The target was the PH domain of Dok-7 from Takifugu rubripes.

Target sequence: SVVVEGYARLRDGKKWKTRWLVLRKPSPVADCLLLLVFKDKSDKVQGNKERLSATLEELCGLEVGPWYEGVAFTLAILCLTQTTLLGFDSKEALLAWDARLRYSLG

Starting nanobody (VHH) sequence, numbered sequentially rather than by an antibody scheme: EVQLVESGGGVVQPGGSLRLSCAASGFTLSEYFMSWVRQAPGKGPEWVSAIGAKGDGAYYADSVKGRFTISRDNSKNTLYLQMNSLRPEDTALYYCAKLNLPSEGPPRGISSQGTLVTVSS

Structure prediction before any mutation:
């Protein structure tokens, strides 16, 4: 089921890119997340193919980060060998995503 | 061909300090987020800290915030972990890891042996 969904900045190499992100669990008891990345909400709603589908396995941390590369409100989803770095335009958005993810990941 | 070599571990009393090093070869450290992970005997891996590619943006597990400092020296292709105010629960095998982007999937073919930290009175 969907844990959180919406626009956020996604760190993609050396750039921040605004995308419609869907973070979901493949089952209620899963210890991983599925990340689906769409260009925009319209693509998701219309069922168009995502730009990226990634499984975030071996989750080990969820951290509200400092300023990073021009974005003041960052959230890191940490796996043992991967990082997903999200950026937000407000502290309110950051805290909402952090809360949803923490609740779902226990 | 890609190797991460950890060093600096040892036996230390509670309240003590150690500085761990991770020397990278076979890739350019400055292109990747890097992390420290630890594994206590009989337990699963626990992420400790991560640092951005330029040495900006440092992240810490709650259990080590204020006590541990991650850093990197990209000119030496080396990652560091300064560990202060050590506690017995910090006892573990510590190893560093290269962090991939979601689009890259988990890395393959990278191995490290880690460096043992024992905090005991």
């Amino acid at each position: 089921s969907v844990v959180v969904e919406g626009y956020a900045r996604l760190r993609d190499g050396k750039k921040w890119k605004t995308r419609w992100l869907v973070l979901r669990k493949p089952s209620p008891v899963a210890d991983c997340l599925l990340l689906l990345v769409f260009k925009d909400k319209s693509d998701k709603v219309q069922g168009n193919k995502e730009r990226l589908s990634a499984t975030l396995e071996e989750l080990c941390g969820l951290e509200v980060g400092p300023w990073y590369e021009g974005v003041a409100f960052t959230l890191a989803i940490l796996c043992l060998t991967q990082t997903t770095l999200l950026g937000f335009d407000s502290k309110e958005a950051l805290l909402a995503w952090d809360a949803r993810l923490r609740y779902s990941l226990g | 061909e890609v190797q991460l070599v950890e060093s600096g571990g040892g036996v230390v009393q509670p309240g003590g300090s150690l500085r761990l090093s991770c020397a990278a070869s076979g890739f350019t450290l400055s292109e990747y987020f890097m992390s420290w992970v630890r594994q206590a005997p009989g337990k699963g891996p626990e992420w400790v800290s991560a640092i951005g590619a330029k040495g900006d943006g440092a992240y810490y597990a709650d259990s080590v915030k204020g006590r541990f400092t991650i850093s990197r020296d990209n000119s030496k292709n080396t990652l560091y972990l300064q560990m202060n105010s050590l506690r017995p629960e910090d006892t573990a095998l510590y190893y560093c890891a290269k962090l991939n982007l979601p689009s890259e999937g988990p890395p393959r073919g990278i191995s490290s042996q880690g460096t043992l930290v024992t905090v005991s009175s």

All structures were computed, and the effects on binding are predictions that have not been tested by experiment.

## Trial 1: L29F

The change L29F was expected to help relative to the starting nanobody. Neither leucine nor the larger, aromatic phenylalanine at binder position 29 made a persistent contact with the target, so the interface did not explain the gain. This variant became the working design.

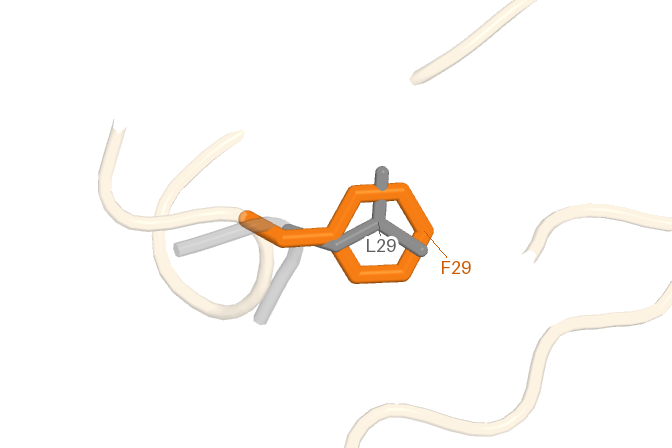
Close-up of L29F, with the old side chain in gray and the new one in orange; target residues, blue in other close-ups, are too distant to appear. The close-ups each come from a single predicted structure, whose polar contacts are dashed; a bond that most other predictions lack is treated as absent in the text.

## Trial 2: L99Y+L101Y+G105L

Together, L99Y+L101Y+G105L were expected to hurt severely and were not retained. Binder Leu99 had rested against target Thr81, Gln82 and Thr83, whereas Tyr99 packed only against Thr83 and hydrogen-bonded to the target backbone at Arg11 and Thr83. Binder Tyr101 settled onto target Asp12 and Gly13, which leucine had only grazed, and binder Leu105 made no lasting contact. Losses elsewhere included the backbone hydrogen bond between binder Asn100 and target Thr83. The bulky tyrosines may have displaced the binder loop, but no change was isolated.

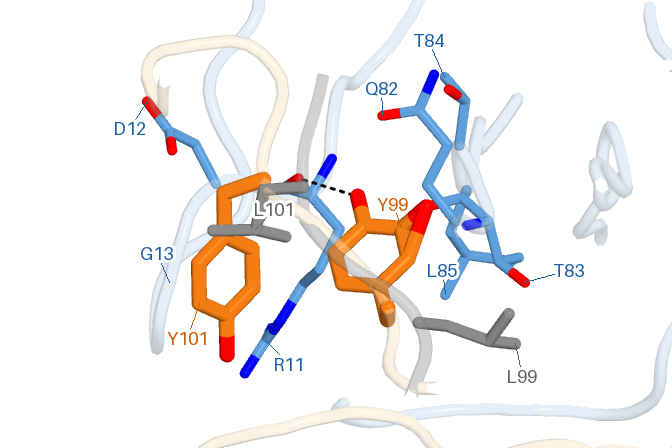
L99Y and L101Y with nearby target residues, including Arg11, Asp12, Gly13 and Thr83.

## Trial 3: N100G

N100G was expected to hurt, so asparagine stayed. Binder Gly100 preserved both backbone hydrogen bonds to target Thr81 and Thr83. Elsewhere, binder Pro102 gained contact with target Gln82, and binder Lys65 lost its salt bridge to target Glu63. The unchanged backbone pairing suggested a role for the asparagine side chain itself, perhaps in shaping the loop.

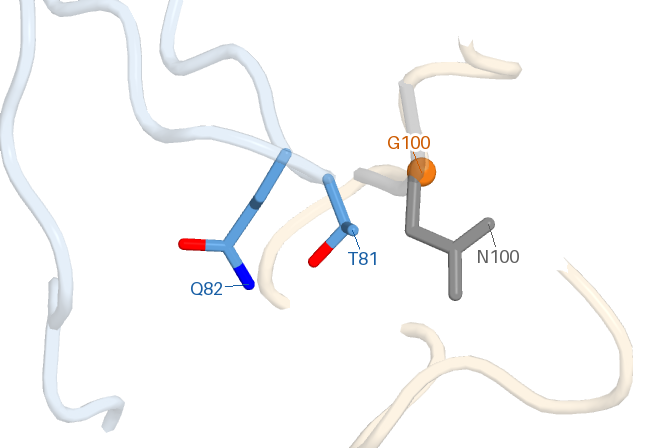
N100G beside target Thr81 and Gln82.

## Trial 4: P102F

The prediction for P102F was that it would hurt greatly, and it was set aside. Binder Pro102 had lain against target Leu35 and Thr84. Phenylalanine kept both contacts, reached target Leu10 and Leu52, and formed hydrogen bonds through its backbone to target Gln82 and Thr83, while binder Ser103 came away from target Leu52. Proline's compact ring and restrained backbone may have mattered more than the added contacts.

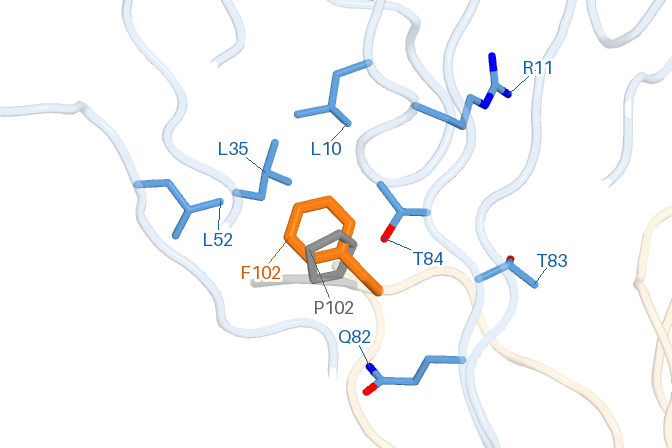
P102F among target residues including Leu10, Leu35, Leu52 and Thr84.

## Trial 5: G57F+L99H+P102H

The combination G57F+L99H+P102H was expected to hurt and was not carried forward. Binder Phe57 covered target Pro66 and Tyr68, which glycine had scarcely reached. Binder His99 hydrogen-bonded to target Thr83, and binder His102 did so to target Thr84 but lacked proline's contact with target Leu35. Among other rearrangements, binder Trp47 left target Glu63, and binder Tyr59 exchanged target Gly65 and Pro66 for Leu78. The new interactions apparently failed to offset the disturbed packing, although the cost could not be assigned to one change.

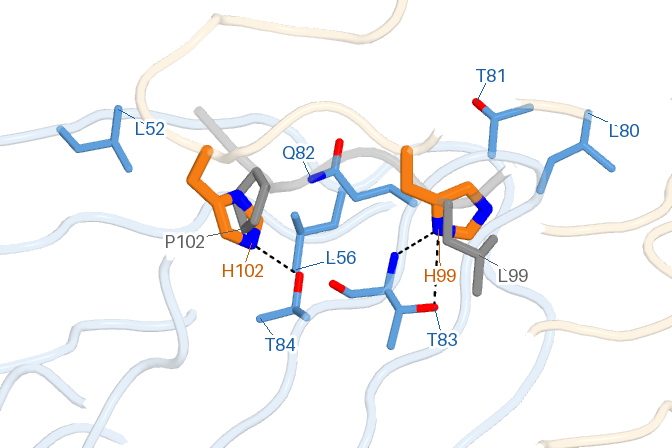
P102H and L99H near target residues including Leu52 and Thr81 through Thr84.

## Trial 6: L99I

L99I was expected to hurt substantially, leaving the working design unchanged. Binder Ile99 still met target Gln82 and Thr83 but no longer Thr81. Contacts from binder Phe33 to target Thr83 and from binder Ser103 to target Leu52 also disappeared. Isoleucine matches leucine in size but branches closer to the backbone, so this site probably depended on shape as well as hydrophobicity.

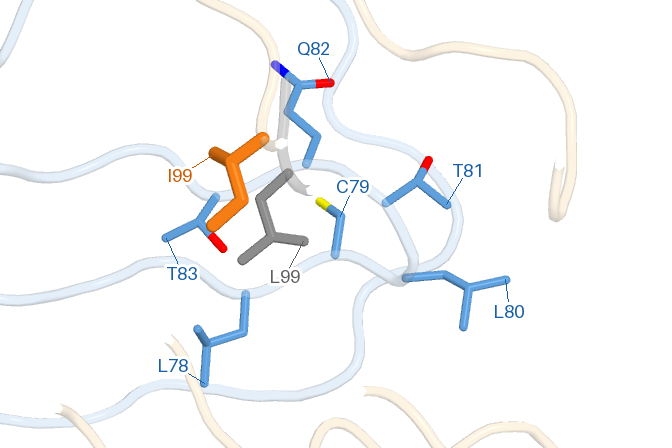
L99I alongside target residues Leu78 through Thr83.

## Trial 7: G52D+K54V+G105Y

Introducing G52D+K54V+G105Y was expected to hurt severely, and none was kept. The variant could not be placed reliably on the target. Previously, binder Lys54 had formed a salt bridge with target Glu69, while binder Gly52 and Gly105 had brushed target Tyr68 and Gln82, respectively. Removing a positive charge and adding a negative one near the glutamate may have been unfavorable, but the three effects were not separated.

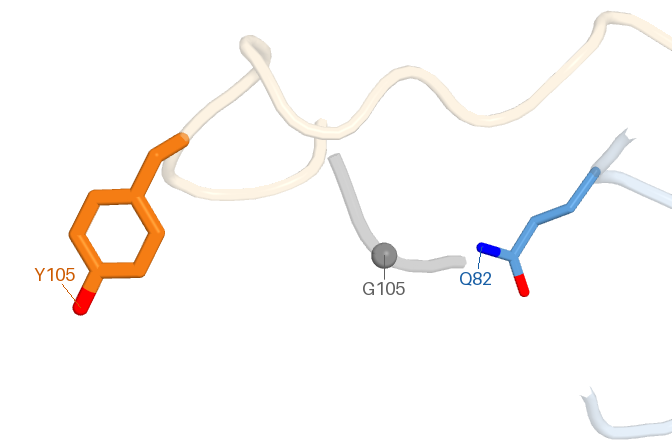
G105Y near target Gln82, with the variant superimposed on the earlier design's pose.

## Trial 8: K98S

The single change K98S was expected to hurt badly and was dropped. Binder Lys98 had made only marginal contact with target Thr81, yet the serine variant had no well-defined binding mode. Direct contacts did not account for so large an effect; the lysine may instead have supported the binding loop that follows it.

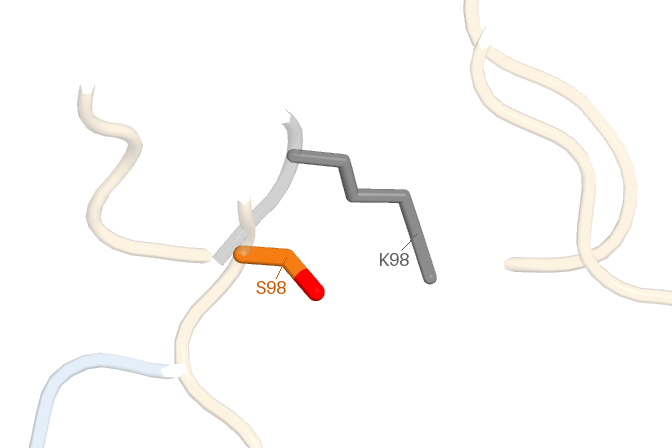
K98S, with no target residue near enough to be drawn.

## Trial 9: L99G+S103D+I110W

As a set, L99G+S103D+I110W was expected to hurt greatly and was discarded. No dependable model of the complex emerged. Glycine removed the binder Leu99 side chain that had covered target Thr81 through Thr83, and aspartate put a charge where binder Ser103 had met the nonpolar target Leu52. Either could have contributed, as could the tryptophan, although binder Ile110 had lacked a persistent target contact.

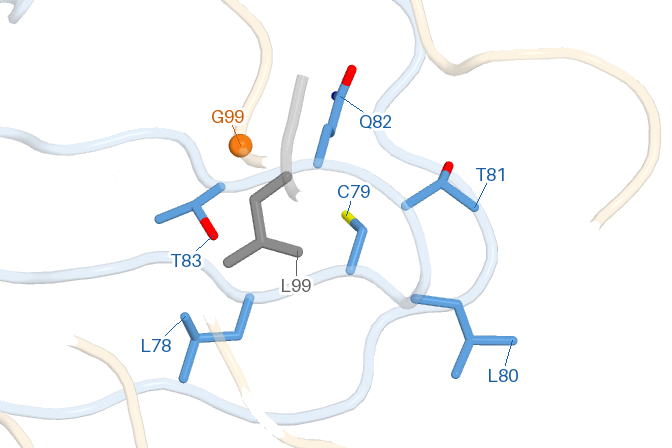
L99G with the target segment from Leu78 to Thr83.

## Trial 10: P102S

P102S was expected to hurt by a wide margin, so proline remained. Binder Ser102 hydrogen-bonded to target Thr84 and paired its backbone with target Thr83, but gave up target Leu35. Other losses included the salt bridge from binder Lys54 to target Glu69. As with phenylalanine, new hydrogen bonds seemed a poor substitute for the fit and rigidity of proline.

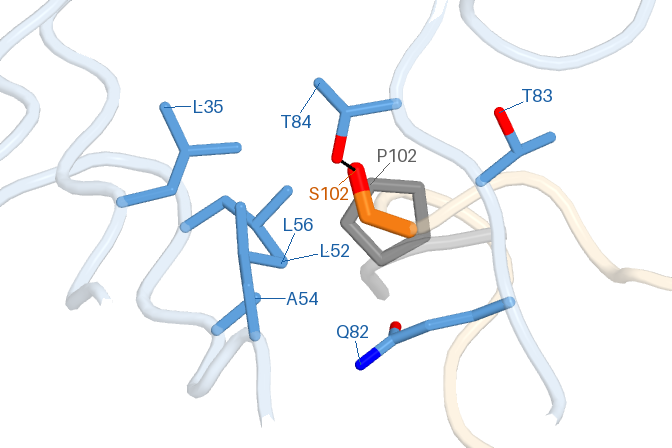
P102S with neighboring target residues, including Leu35, Thr83 and Thr84.

## Trial 11: F33K

With F33K, the change was expected to hurt severely and was not adopted. Binder Phe33 had nestled against target Tyr68, Thr83 and Leu85, whereas the lysine variant found no reliable orientation. A flexible, charged side chain was probably ill suited to this largely nonpolar patch.

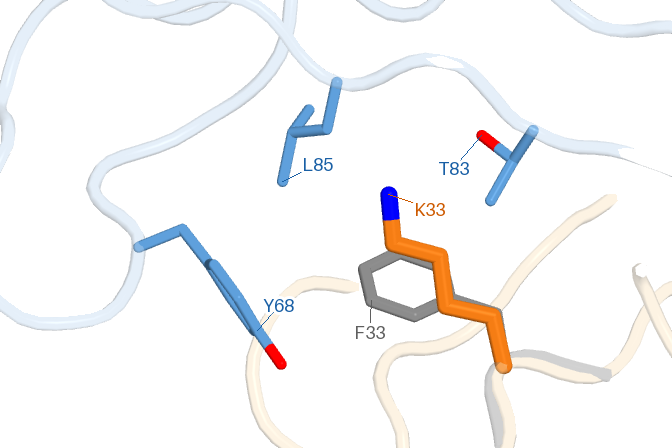
F33K overlaid on the earlier design's pose, with target Tyr68, Thr83 and Leu85.

## Trial 12: A58S

A58S was expected to make little difference, and the working design kept alanine. Binder Ala58 had only skimmed target Pro66, and serine had no regular partner, consistent with a peripheral position. The salt bridge between binder Lys65 and target Glu63 was lost without evident cost, suggesting that it was dispensable.

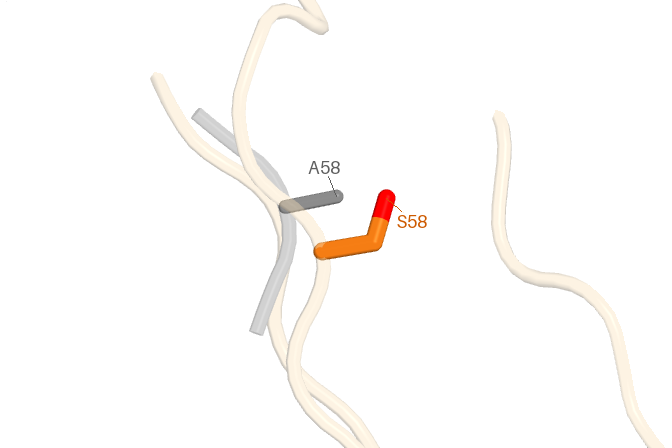
A58S, with no target residue within drawing distance.

## Trial 13: N100R

The substitution N100R was expected to hurt heavily and was not retained. Binder Arg100 maintained the backbone hydrogen bonds to target Thr81 and Thr83, but binder Ser103 and Pro107 lost their packing against target Leu52 and Thr81, respectively. Taken with the glycine variant, this suggested that a compact, neutral asparagine supported the loop better than either a long, charged side chain or none.

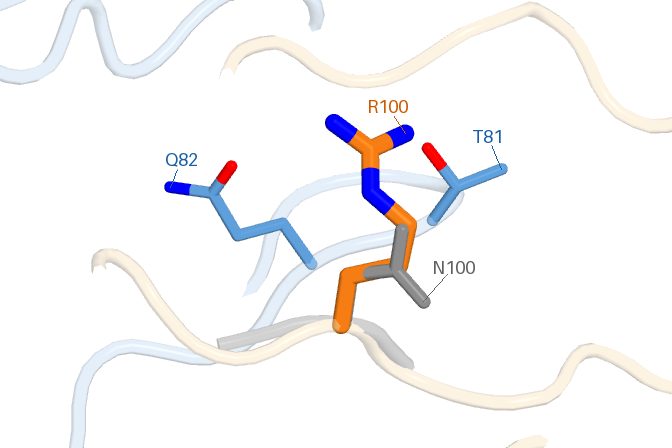
N100R next to target Thr81 and Gln82.

## Trial 14: G52Q+G57N+G105L

Together, G52Q+G57N+G105L were expected to help, and all three entered the working design. Binder Gln52 packed against target Tyr68 and binder Asn57 against target Pro66, where the glycines had made only glancing contact; binder Leu105 had no stable partner. Binder Asn100 gained a further hydrogen bond to the backbone of target Thr81. Binder Asp56 lost contact with target Tyr68, but it and binder Asp62 also ceased to lie near target Glu69 and Glu63, respectively. Better packing and less charge repulsion may both have contributed, though no single change could be credited.

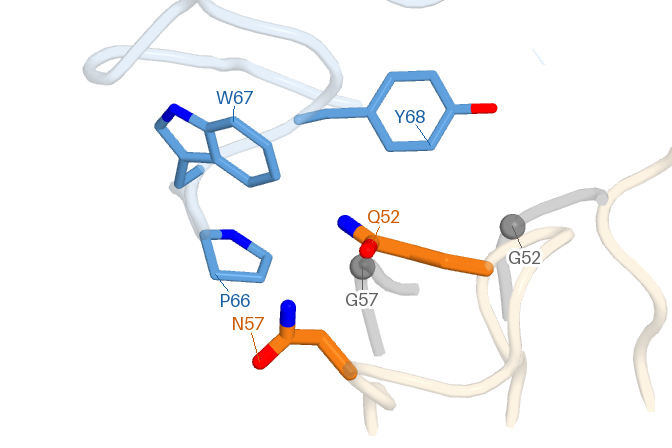
G57N and G52Q with target Pro66, Trp67 and Tyr68.

## Trial 15: N57G

The reversion N57G was expected to help and was carried forward. Binder Gly57 only grazed target Pro66, against which asparagine had packed, so the contacts did not explain the improvement. Glycine may have suited the local backbone geometry better. The result implied that the preceding gain came from G52Q, G105L or both.

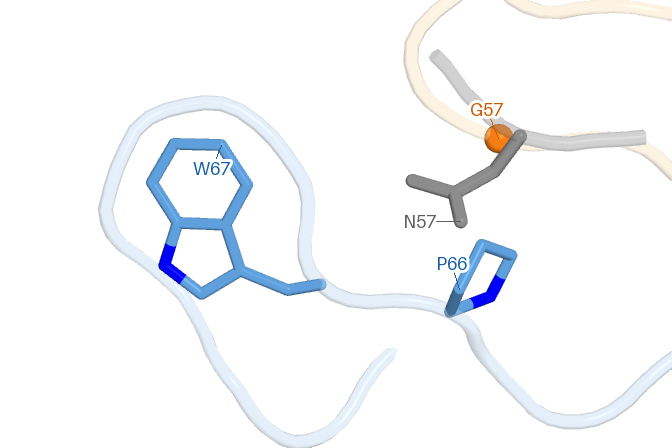
N57G beside target Pro66 and Trp67.

## Trial 16: Y59K

Y59K was expected to hurt greatly, and tyrosine was kept. Binder Tyr59 had spanned target Glu63, Gly65, Pro66 and Ala76. Lysine packed only against target Glu63, forming a salt bridge with it and a hydrogen bond to the backbone of target Val64. The binder shifted, and its Trp47, Lys54 and Leu99 lost contact with target Cys60, Glu69 and Thr81, respectively. The broad aromatic ring probably helped to set the orientation of the whole interface.

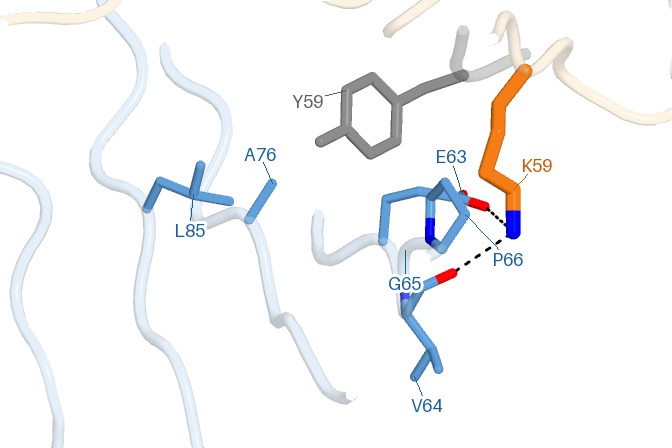
Y59K with target Glu63 through Pro66, Ala76 and Leu85.

## Trial 17: G57K+L99V+P107A

Combining G57K+L99V+P107A was expected to hurt severely, so the working design stood. The position of this variant on the target was uncertain. Binder Gly57 and Pro107 had been at the fringe of the interface, whereas binder Leu99 had engaged target Thr81 through Thr83. Valine branches near the backbone like isoleucine and may have fitted poorly for the same reason, but it was not tested alone.

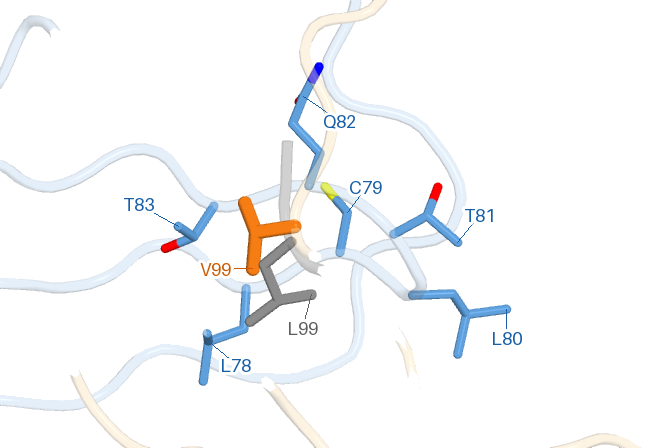
L99V placed on the earlier design's pose, with target Leu78 through Thr83.

## Trial 18: A50K+K54Y+L101T

The changes A50K+K54Y+L101T were expected to hurt badly and were set aside. Without a trustworthy model of this complex, only the earlier contacts offered clues. Binder Ala50 had lightly touched the hydrophobic target Leu78, a plausibly awkward neighbor for lysine, and tyrosine could not reproduce the salt bridge from binder Lys54 to target Glu69. Binder Leu101 had only skirted the target. The share of each change remained unknown.

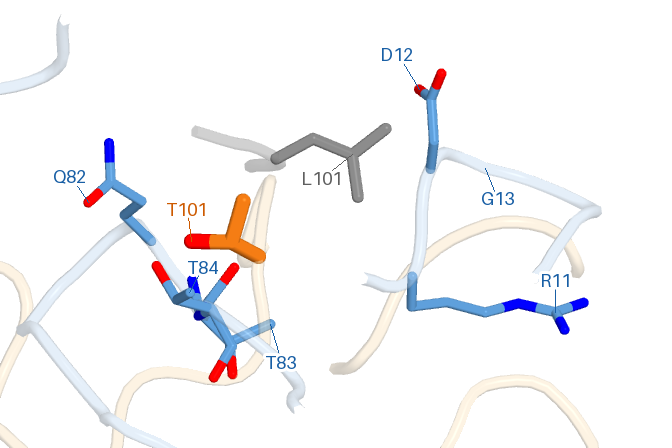
L101T superimposed on the earlier design's pose, with target Arg11 through Gly13 and Gln82 through Thr84.

## Trial 19: P102S

Applied to the updated working design, P102S was again expected to hurt greatly and was not kept. Binder Ser102 hydrogen-bonded to target Thr83 and Thr84 but lost proline's packing against target Leu35 and Thr84. Binder Ser103 left target Leu52 and bonded to the backbone of target Arg11, while binder Leu101 settled against target Arg11 and Gly13. The same outcome in two backgrounds supported a role for proline in positioning the loop.

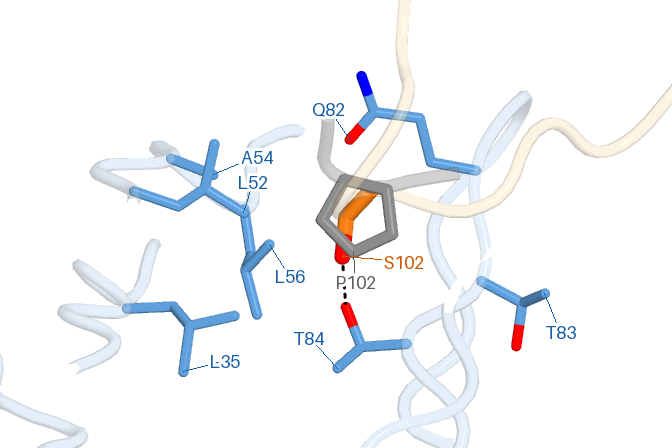
P102S amid target residues including Leu35, Leu52, Thr83 and Thr84.

## Final design and target preferences

The best design overall carried L29F+G52Q+G105L and was predicted to bind far better than the starting nanobody, with a confidently modeled interface.

Final sequence: EVQLVESGGGVVQPGGSLRLSCAASGFTFSEYFMSWVRQAPGKGPEWVSAIQAKGDGAYYADSVKGRFTISRDNSKNTLYLQMNSLRPEDTALYYCAKLNLPSELPPRGISSQGTLVTVSS

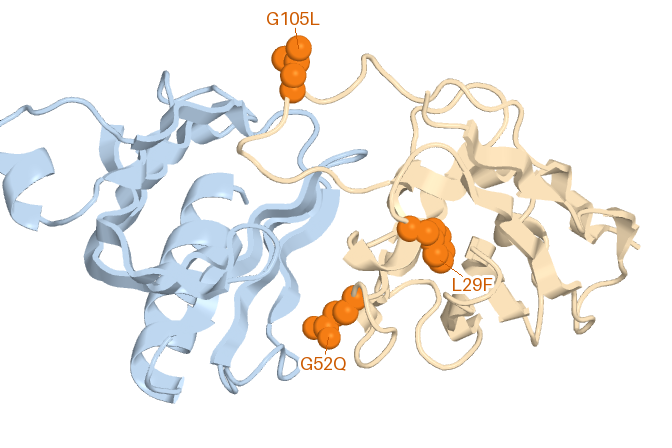
The final complex, with the target in pale blue, the binder in pale orange and side chains that differ from the start as orange spheres.

The predictions favored a binder loop closely fitted to target Thr81 through Thr84. This called for binder Leu99 for nonpolar packing, Asn100 for hydrogen bonding to the target backbone, and a rigid Pro102 against target Leu35 and Thr84, with the small binder Ser103 beside target Leu52. Aromatic side chains were preferred at binder position 33, against target Tyr68, Thr83 and Leu85, and at binder position 59, across target Glu63, Gly65, Pro66 and Ala76. Binder Val37 and Pro45 covered target Leu80, and binder Trp47 met target Cys60, Glu63 and Leu78, although these three were never varied.

The favored binder also had Phe29, Gly57 and Lys98, despite their minimal or absent target contacts. Its Gln52 lay against target Tyr68 and its Lys54 paired with target Glu69, though neither position was tested alone. The models argued against replacing the interface aromatics with lysine, altering the branching at binder position 99, or trading Pro102 for more bulk or extra hydrogen bonds. Preserving the fit of these residues was expected to matter more than adding contacts.